An arginine on a short loop, with an isoleucine beside it, marks one side of the binding site on this DUF6941 family protein from Streptomyces. The rest of the site consists of strands and a longer loop.

Target sequence: MNIDAALLAEGATGDIRGAITLVGYNQRVVNAPTLPFSFKLTLVVSLSGETEKASQAQISVNLESPEGESAFAFSQPVQLPASTVKGVPSFTNIAMDIPFTGVSYGVYRLTASWREAGQEAQDREIEVFVVNPAEASAPSA

Starting minibinder, 69 residues: SPPDYTVYIYNQTPDLIIVFRFERRGGRRRVRVRLYRRRSGRVLRAEVEGDEDEEELMRRALEELRRRQ

A model of the two together, with the target as the first chain:
């Protein structure tokens, strides 16, 4: 399977039919008036491709601080069901709550990595900007 | 206070939709699975909890789902 999209939102919910509804689509800026900070964003990774037989893949996530240290790391097995209809791909949506915590302002790098057995990993990187609102603009009030 | 994590995985084929919810709270792991069969509209559900890793819990959840069909 191949990654079609990787993005951040403030939240994601799904329904019984597998549709995902996003709240706060494409949130890339986090305002942190004080340090240490703690925020939550939702990573959505969408994949498609042919799955001739049932298999297992791995989704891995790493959040790197501006200093290059790992702020969060997580790995999750993904069961891929076999597709029984020739020529119709399977679709996978992964929604994952990512804790953004840290002690510094700057650019955090979130990397999502998809791996299937016998294949090269596929990576997508998302930059997240953690800023001090007092330095970026005059305070309200 | 964030939970350790929550992950949703939505798998769609022409025949079915399988949705997993993985949670980890203070060392306890829980997996909920829901299967929707497109042709019949039938919904099956299972839930397992334990100290096993996510792969073993996923396997147990799928086995429980099969028992309920």

All structures and binding effects described here are computed, and none has been measured. At the start, the binder's first strand pairs its backbone with target Phe91, Asn93 and Ala95, while its helix lies against target Gln56, Gln76, Pro77 and Gln79. Each trial makes substitutions in the reference, the best binder so far, and is judged against it.

Is binding worse or better with I9T+I17Y+V43A? Far worse, by prediction. In the reference, first-strand Ile9 rests against target Val78 and Ile94, binder Ile17 meets target Arg17, and binder Val43 has no lasting contact. The variant cannot be placed reliably. Polar threonine may suit that hydrophobic patch poorly, but the substitutions are not tested separately.

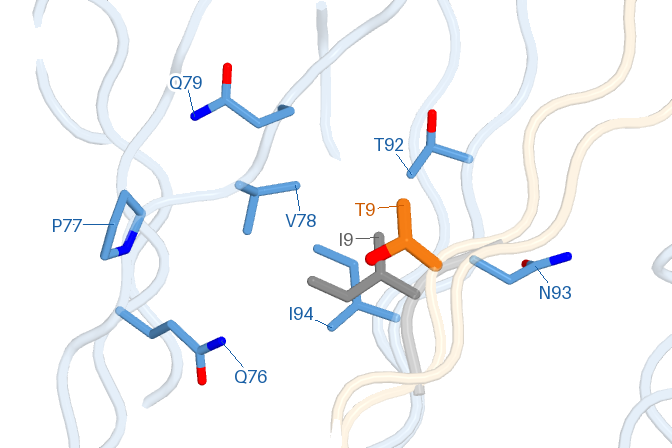
I9T near target Val78 and Ile94, with the old side chain gray, the new one orange and target residues blue. Each close-up shows one of several predicted models, with close polar atoms joined by dashes; some don't hold up in repeat predictions, and the text doesn't count them.

With Y10D, does the binder become less sticky? Yes, it is predicted to be far less sticky. Binder Tyr10, in the first strand, fits against target Gly14, Gly18, Ile20 and Asn93 and hydrogen-bonds to the Gly14 backbone. With aspartate, no dependable complex emerges. A short, charged side chain probably cannot replace the ring in this niche.

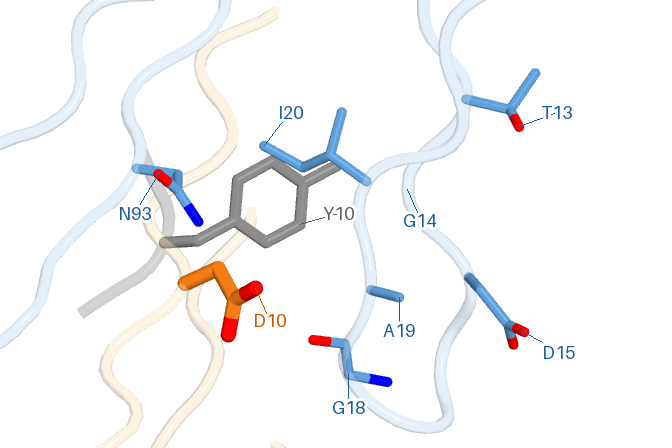
Y10D among target Gly14, Gly18, Ile20 and Asn93.

What does N11K+D15L+F22T do to complex formation? It is predicted to be strongly disfavoured. Binder Asn11 hydrogen-bonds to target Thr92 and the Gln79 backbone, binder Asp15 bonds to target Thr84, and binder Phe22 leans on target Gln76. All these side chains change together and the new arrangement is uncertain, so none can be singled out.

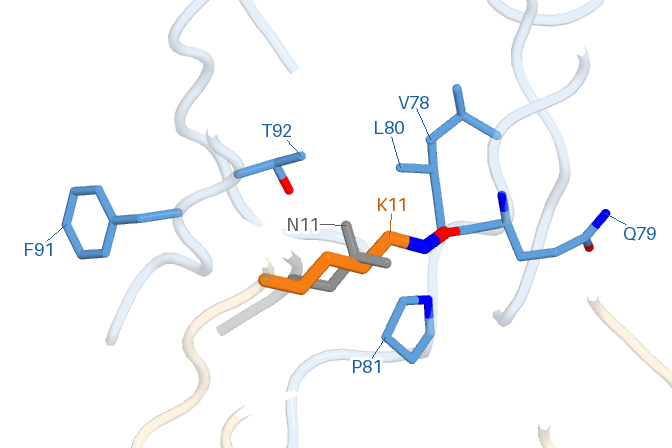
N11K beside target Gln79, Pro81 and Thr92.

Does P14W make this a weaker binder? Yes, much weaker in the model. Binder Pro14, in a loop, nestles against target Val85 and Val88, whereas tryptophan lies on target Pro81 and Ser83. Binder Asn11 and Gln12 find new contacts, but hydrogen bonds to target Gln79 and Thr84 disappear. The bulky ring seems to displace a closely fitted turn.

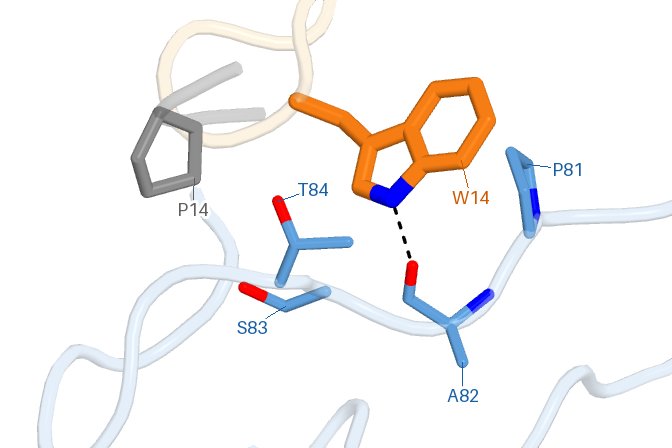
P14W near target Pro81 and Ser83, with the old binder laid onto the new pose.

Is binding worse or better with T6R? Neither, as predicted binding hardly moves. Binder Thr6 only grazes target Ala95, Met96 and Asp97. Arginine pairs its backbone with that aspartate's but forms no salt bridge, so its charge apparently goes unused.

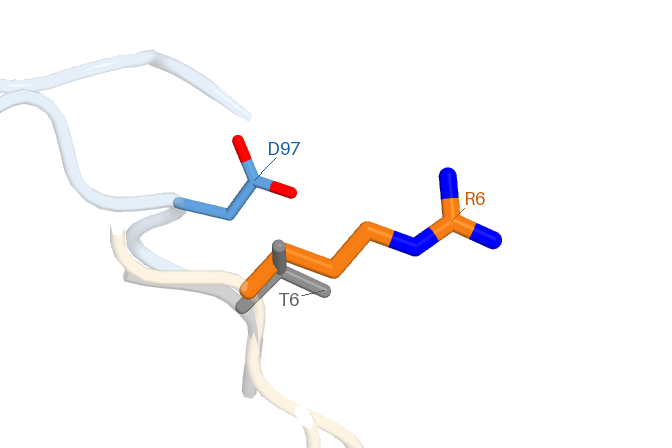
T6R next to target Asp97.

Does the binder become less sticky with Y36L? No, it is expected to be about as sticky. Tyrosine and leucine at this third-strand position both just brush target Arg17, which suggests there is little to lose.

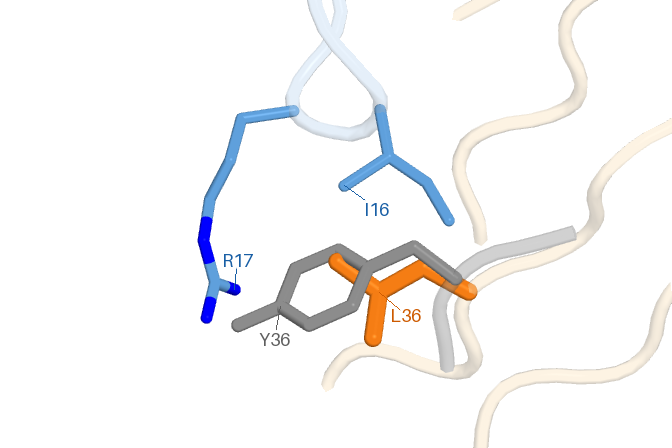
Y36L near target Ile16 and Arg17.

How does F22Y affect complex formation? It is predicted to leave it essentially unaffected. Either ring, on the binder's second strand, lies against target Gln76, and the added hydroxyl finds no target partner. New contacts from binder Pro3 to target Ile98 and binder Tyr36 to target Ile16 bring no clear benefit.

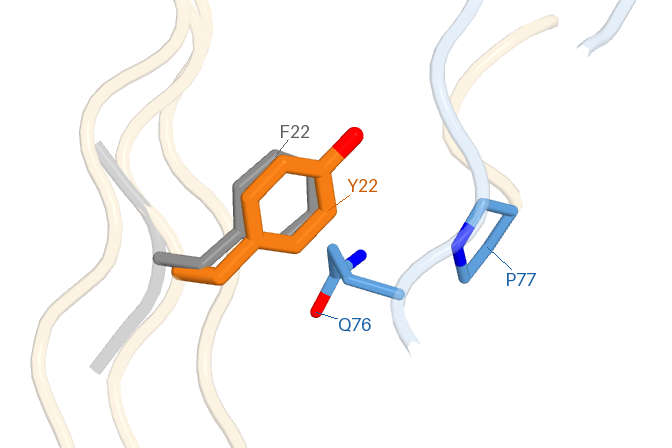
F22Y beside target Gln76 and Pro77.

Might Y10K make the binder weaker? Yes, far weaker by computation. The ring that lies against target Gly14, Gly18 and Ile20 is gone, and no trustworthy placement remains. Since lysine fares like aspartate, the niche probably needs a ring or resists charge of either sign.

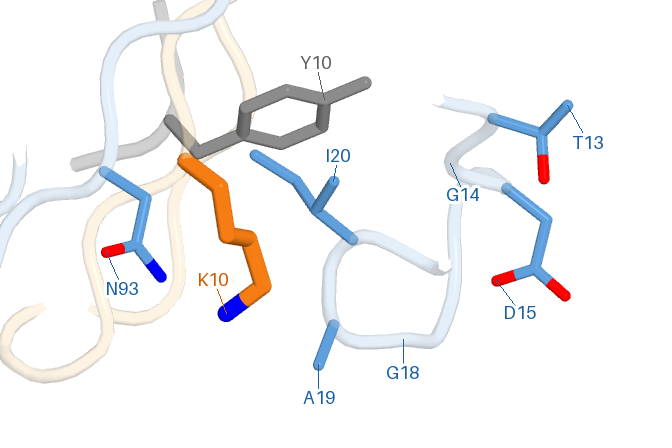
Y10K among target Gly14, Gly18, Ile20 and Asn93.

Is binding worse or better with V19K? Worse, in the prediction. Binder Val19, on the second strand, has no regular target partner, while lysine forms a salt bridge with target Asp15. Binder Gln12 also gains a bond to the target Gly18 backbone, but binder Thr13 leaves target Pro81. The salt bridge may not repay that loss and the removal of a good strand-forming residue.

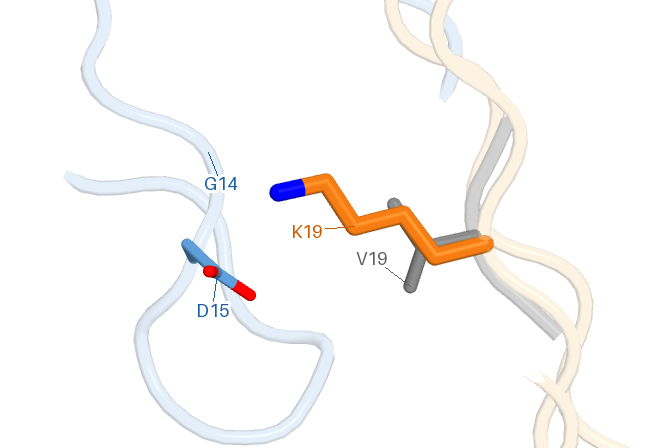
V19K near target Gly14 and Asp15.

With P14M+F22L+Y36R, is the binder less sticky? Yes, much less so in the model. The substitutions replace the proline against target Val85 and Val88 and the ring against target Gln76, and put a positive charge near target Arg17. The variant has no reliable position on the target. Losing the proline is a plausible cause, given P14W, but is not isolated here.

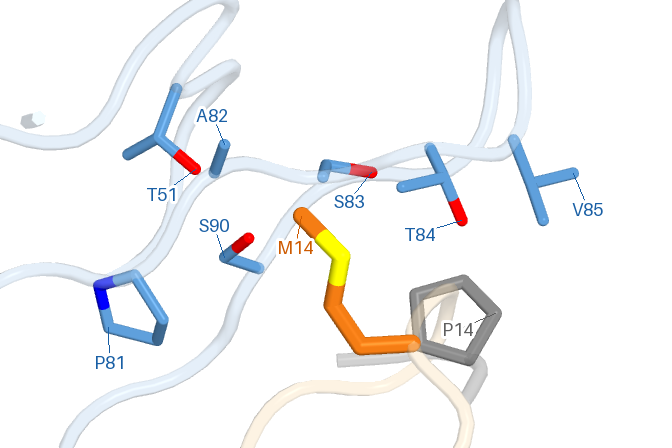
P14M near target Pro81, Thr84 and Val85, with the variant laid onto the earlier design's pose.

What follows for complex formation from T6F+I17Y+Y36E? It is predicted to be disfavoured. Binder Phe6 turns a glancing contact with target Asp97 into packing and a backbone bond. Binder Tyr17 keeps isoleucine's contact with target Arg17, and binder Glu36 forms a salt bridge with that arginine, which Tyr36 only skims. These contacts do not explain the decline.

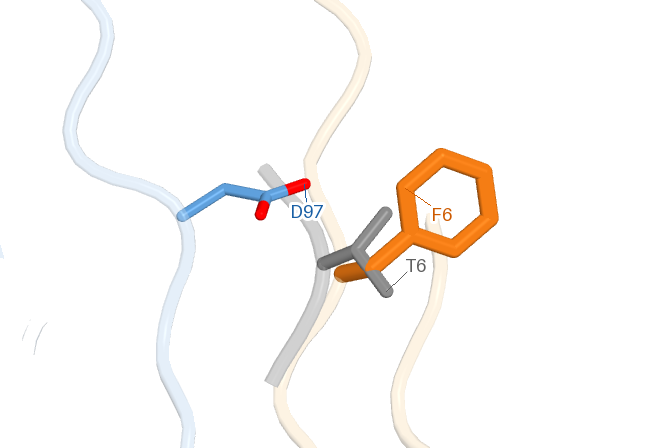
T6F next to target Asp97.

Does Y10H give a weaker binder? Not weaker, just about equivalent by prediction. Histidine keeps the backbone pairing with target Asn93 and the packing against Gly18, loses target Gly14 and Ile20, and hydrogen-bonds to the Gly18 backbone instead. A largely neutral ring that can hydrogen-bond seems sufficient here.

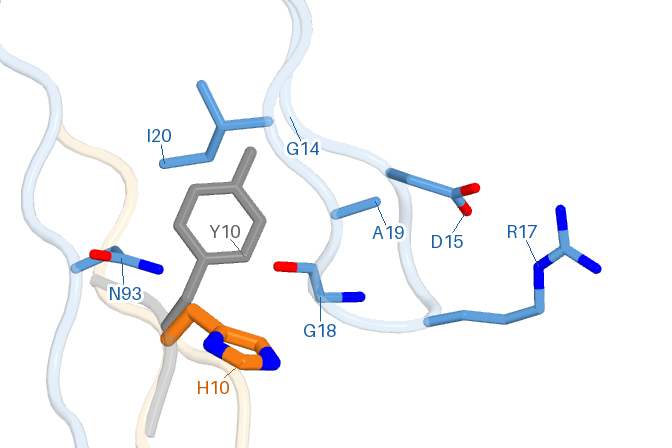
Y10H among target Gly14, Gly18, Ile20 and Asn93.

Is binding worse or better with P3Q+I17S+F22I? Better, as computed, and this variant replaces the starting design as the reference. Binder Gln3 reaches target Phe72, where proline has no steady partner. Binder Ser17 still touches target Arg17 and adds hydrogen bonds to the backbone of target Ile16 and Arg17, while binder Ile22 keeps the contact with target Gln76. Binder Gln12 and Tyr36 also engage the arginine's neighbours. A small hydroxyl side chain may let this loop settle closer, though the credit belongs to the set.

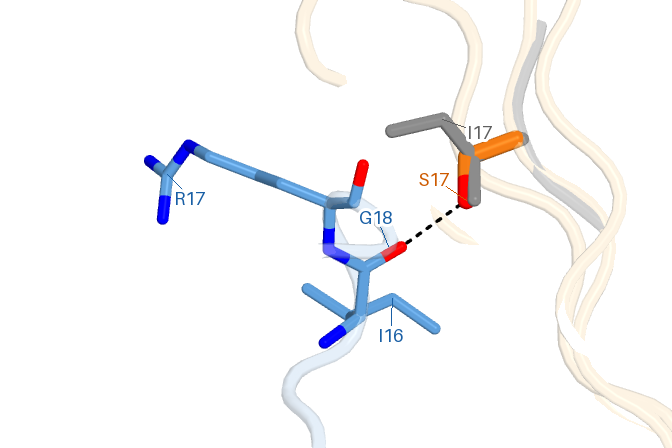
I17S beside target Ile16, Arg17 and Gly18.

Does I18L+F20M+R34S leave the binder less sticky? No, it is predicted to be about equally sticky. Binder position 18 still rests on target Pro81, and position 20 still only grazes target Gln79. Binder Ser34 scarcely reaches target Ile16, which the arginine lies against, and binder Arg38 loses its bond to the target Arg17 backbone. Those contacts appear dispensable in this combination.

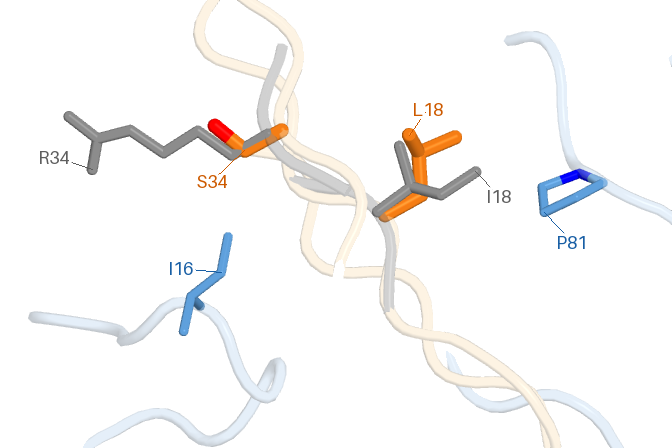
R34S and I18L with target Ile16 and Pro81.

How does E55A affect complex formation? It is predicted to be favoured, and the substitution joins the reference. Glu55, on the binder's helix, touches and hydrogen-bonds to target Gln56. Alanine gives up that bond but fits against target Gln56, Pro77 and Val78, bonding backbone to backbone with Pro77. Contacts shift elsewhere too: binder Asp53 gains target Pro77, and binder Thr13 and Leu16 gain target Thr84, while binder Asn11 and Ile22 release target Gln79 and Gln76. The small side chain probably lets the helix approach the target strand.

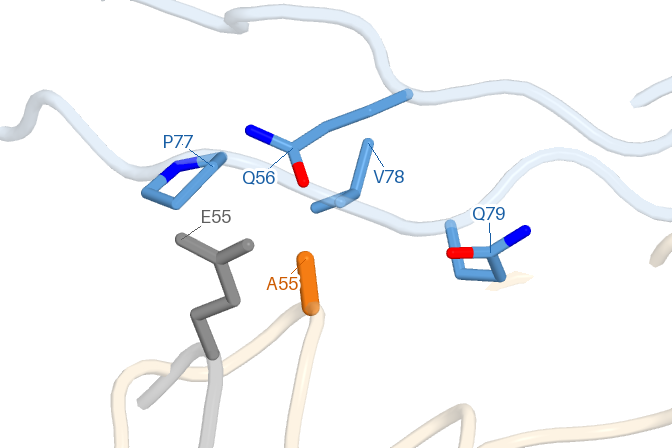
E55A near target Gln56, Pro77, Val78 and Gln79.

Might N11Q+L57V+L62E make this a weaker binder? Yes, it is modelled as weaker. Binder Asn11 touches target Pro81 and hydrogen-bonds to Thr92, whereas the longer glutamine merely touches Thr92 and bonds to the target Gln79 backbone. Neighbouring binder Gln12 and Thr13 lose their bonds to target Gly18 and Thr84. Binder positions 57 and 62 make no steady contact before or after, although their substitutions could affect the helix.

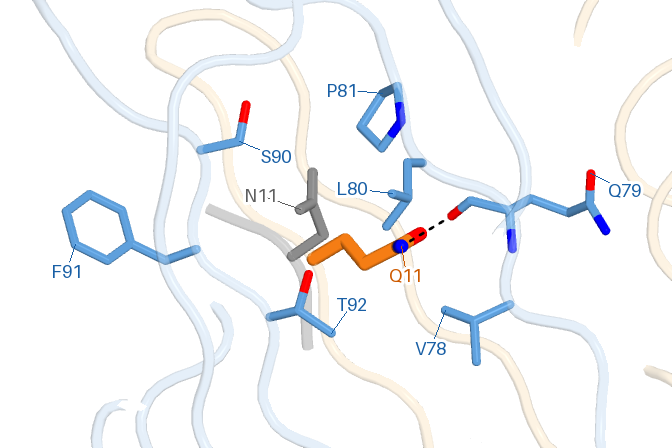
N11Q beside target Gln79, Pro81 and Thr92.

Is binding worse or better with T6V? Neither, as the prediction is about the same. Valine resembles threonine in shape, and both only skim target Ala95, Met96 and Asp97, so the hydroxyl seems unimportant.

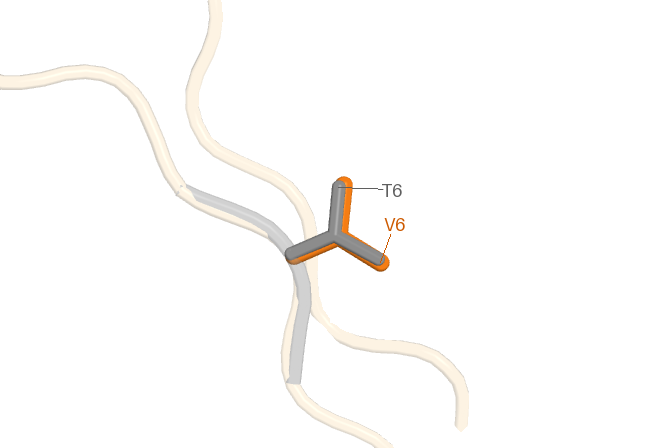
T6V, with no target residue close enough to be drawn.

The best design overall carries P3Q+I17S+F22I+E55A and is predicted to bind far better than the start.

Final sequence: SPQDYTVYIYNQTPDLSIVFRIERRGGRRRVRVRLYRRRSGRVLRAEVEGDEDEAELMRRALEELRRRQ

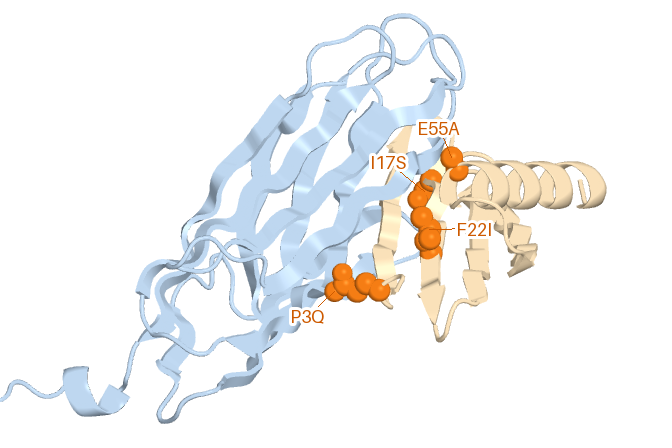
The whole final complex, with the target pale blue, the binder pale orange and the side chains that differ from the start as orange spheres.

What, then, does this target want from a binder? The predictions favour a strand paired with target Phe91, Asn93 and Ala95, with binder Tyr5, Val7 and Ile9 covering hydrophobic target Phe74, Val78, Ile94 and Met96. On the binder, they favour a hydrogen-bonding ring at position 10, proline at 14 and, less certainly, asparagine at 11. Small side chains do well where the target's backbone is within reach: alanine at binder position 55, and serine at 17, tested only alongside Gln3 and Ile22. Binder positions 6, 22 and 36 tolerate the single substitutions tried.

The predictions argue against aspartate or lysine at binder position 10 and bulk at 14. They also caution against counting on new salt bridges to target Asp15 or Arg17, since the variants that form them are computed to bind less well.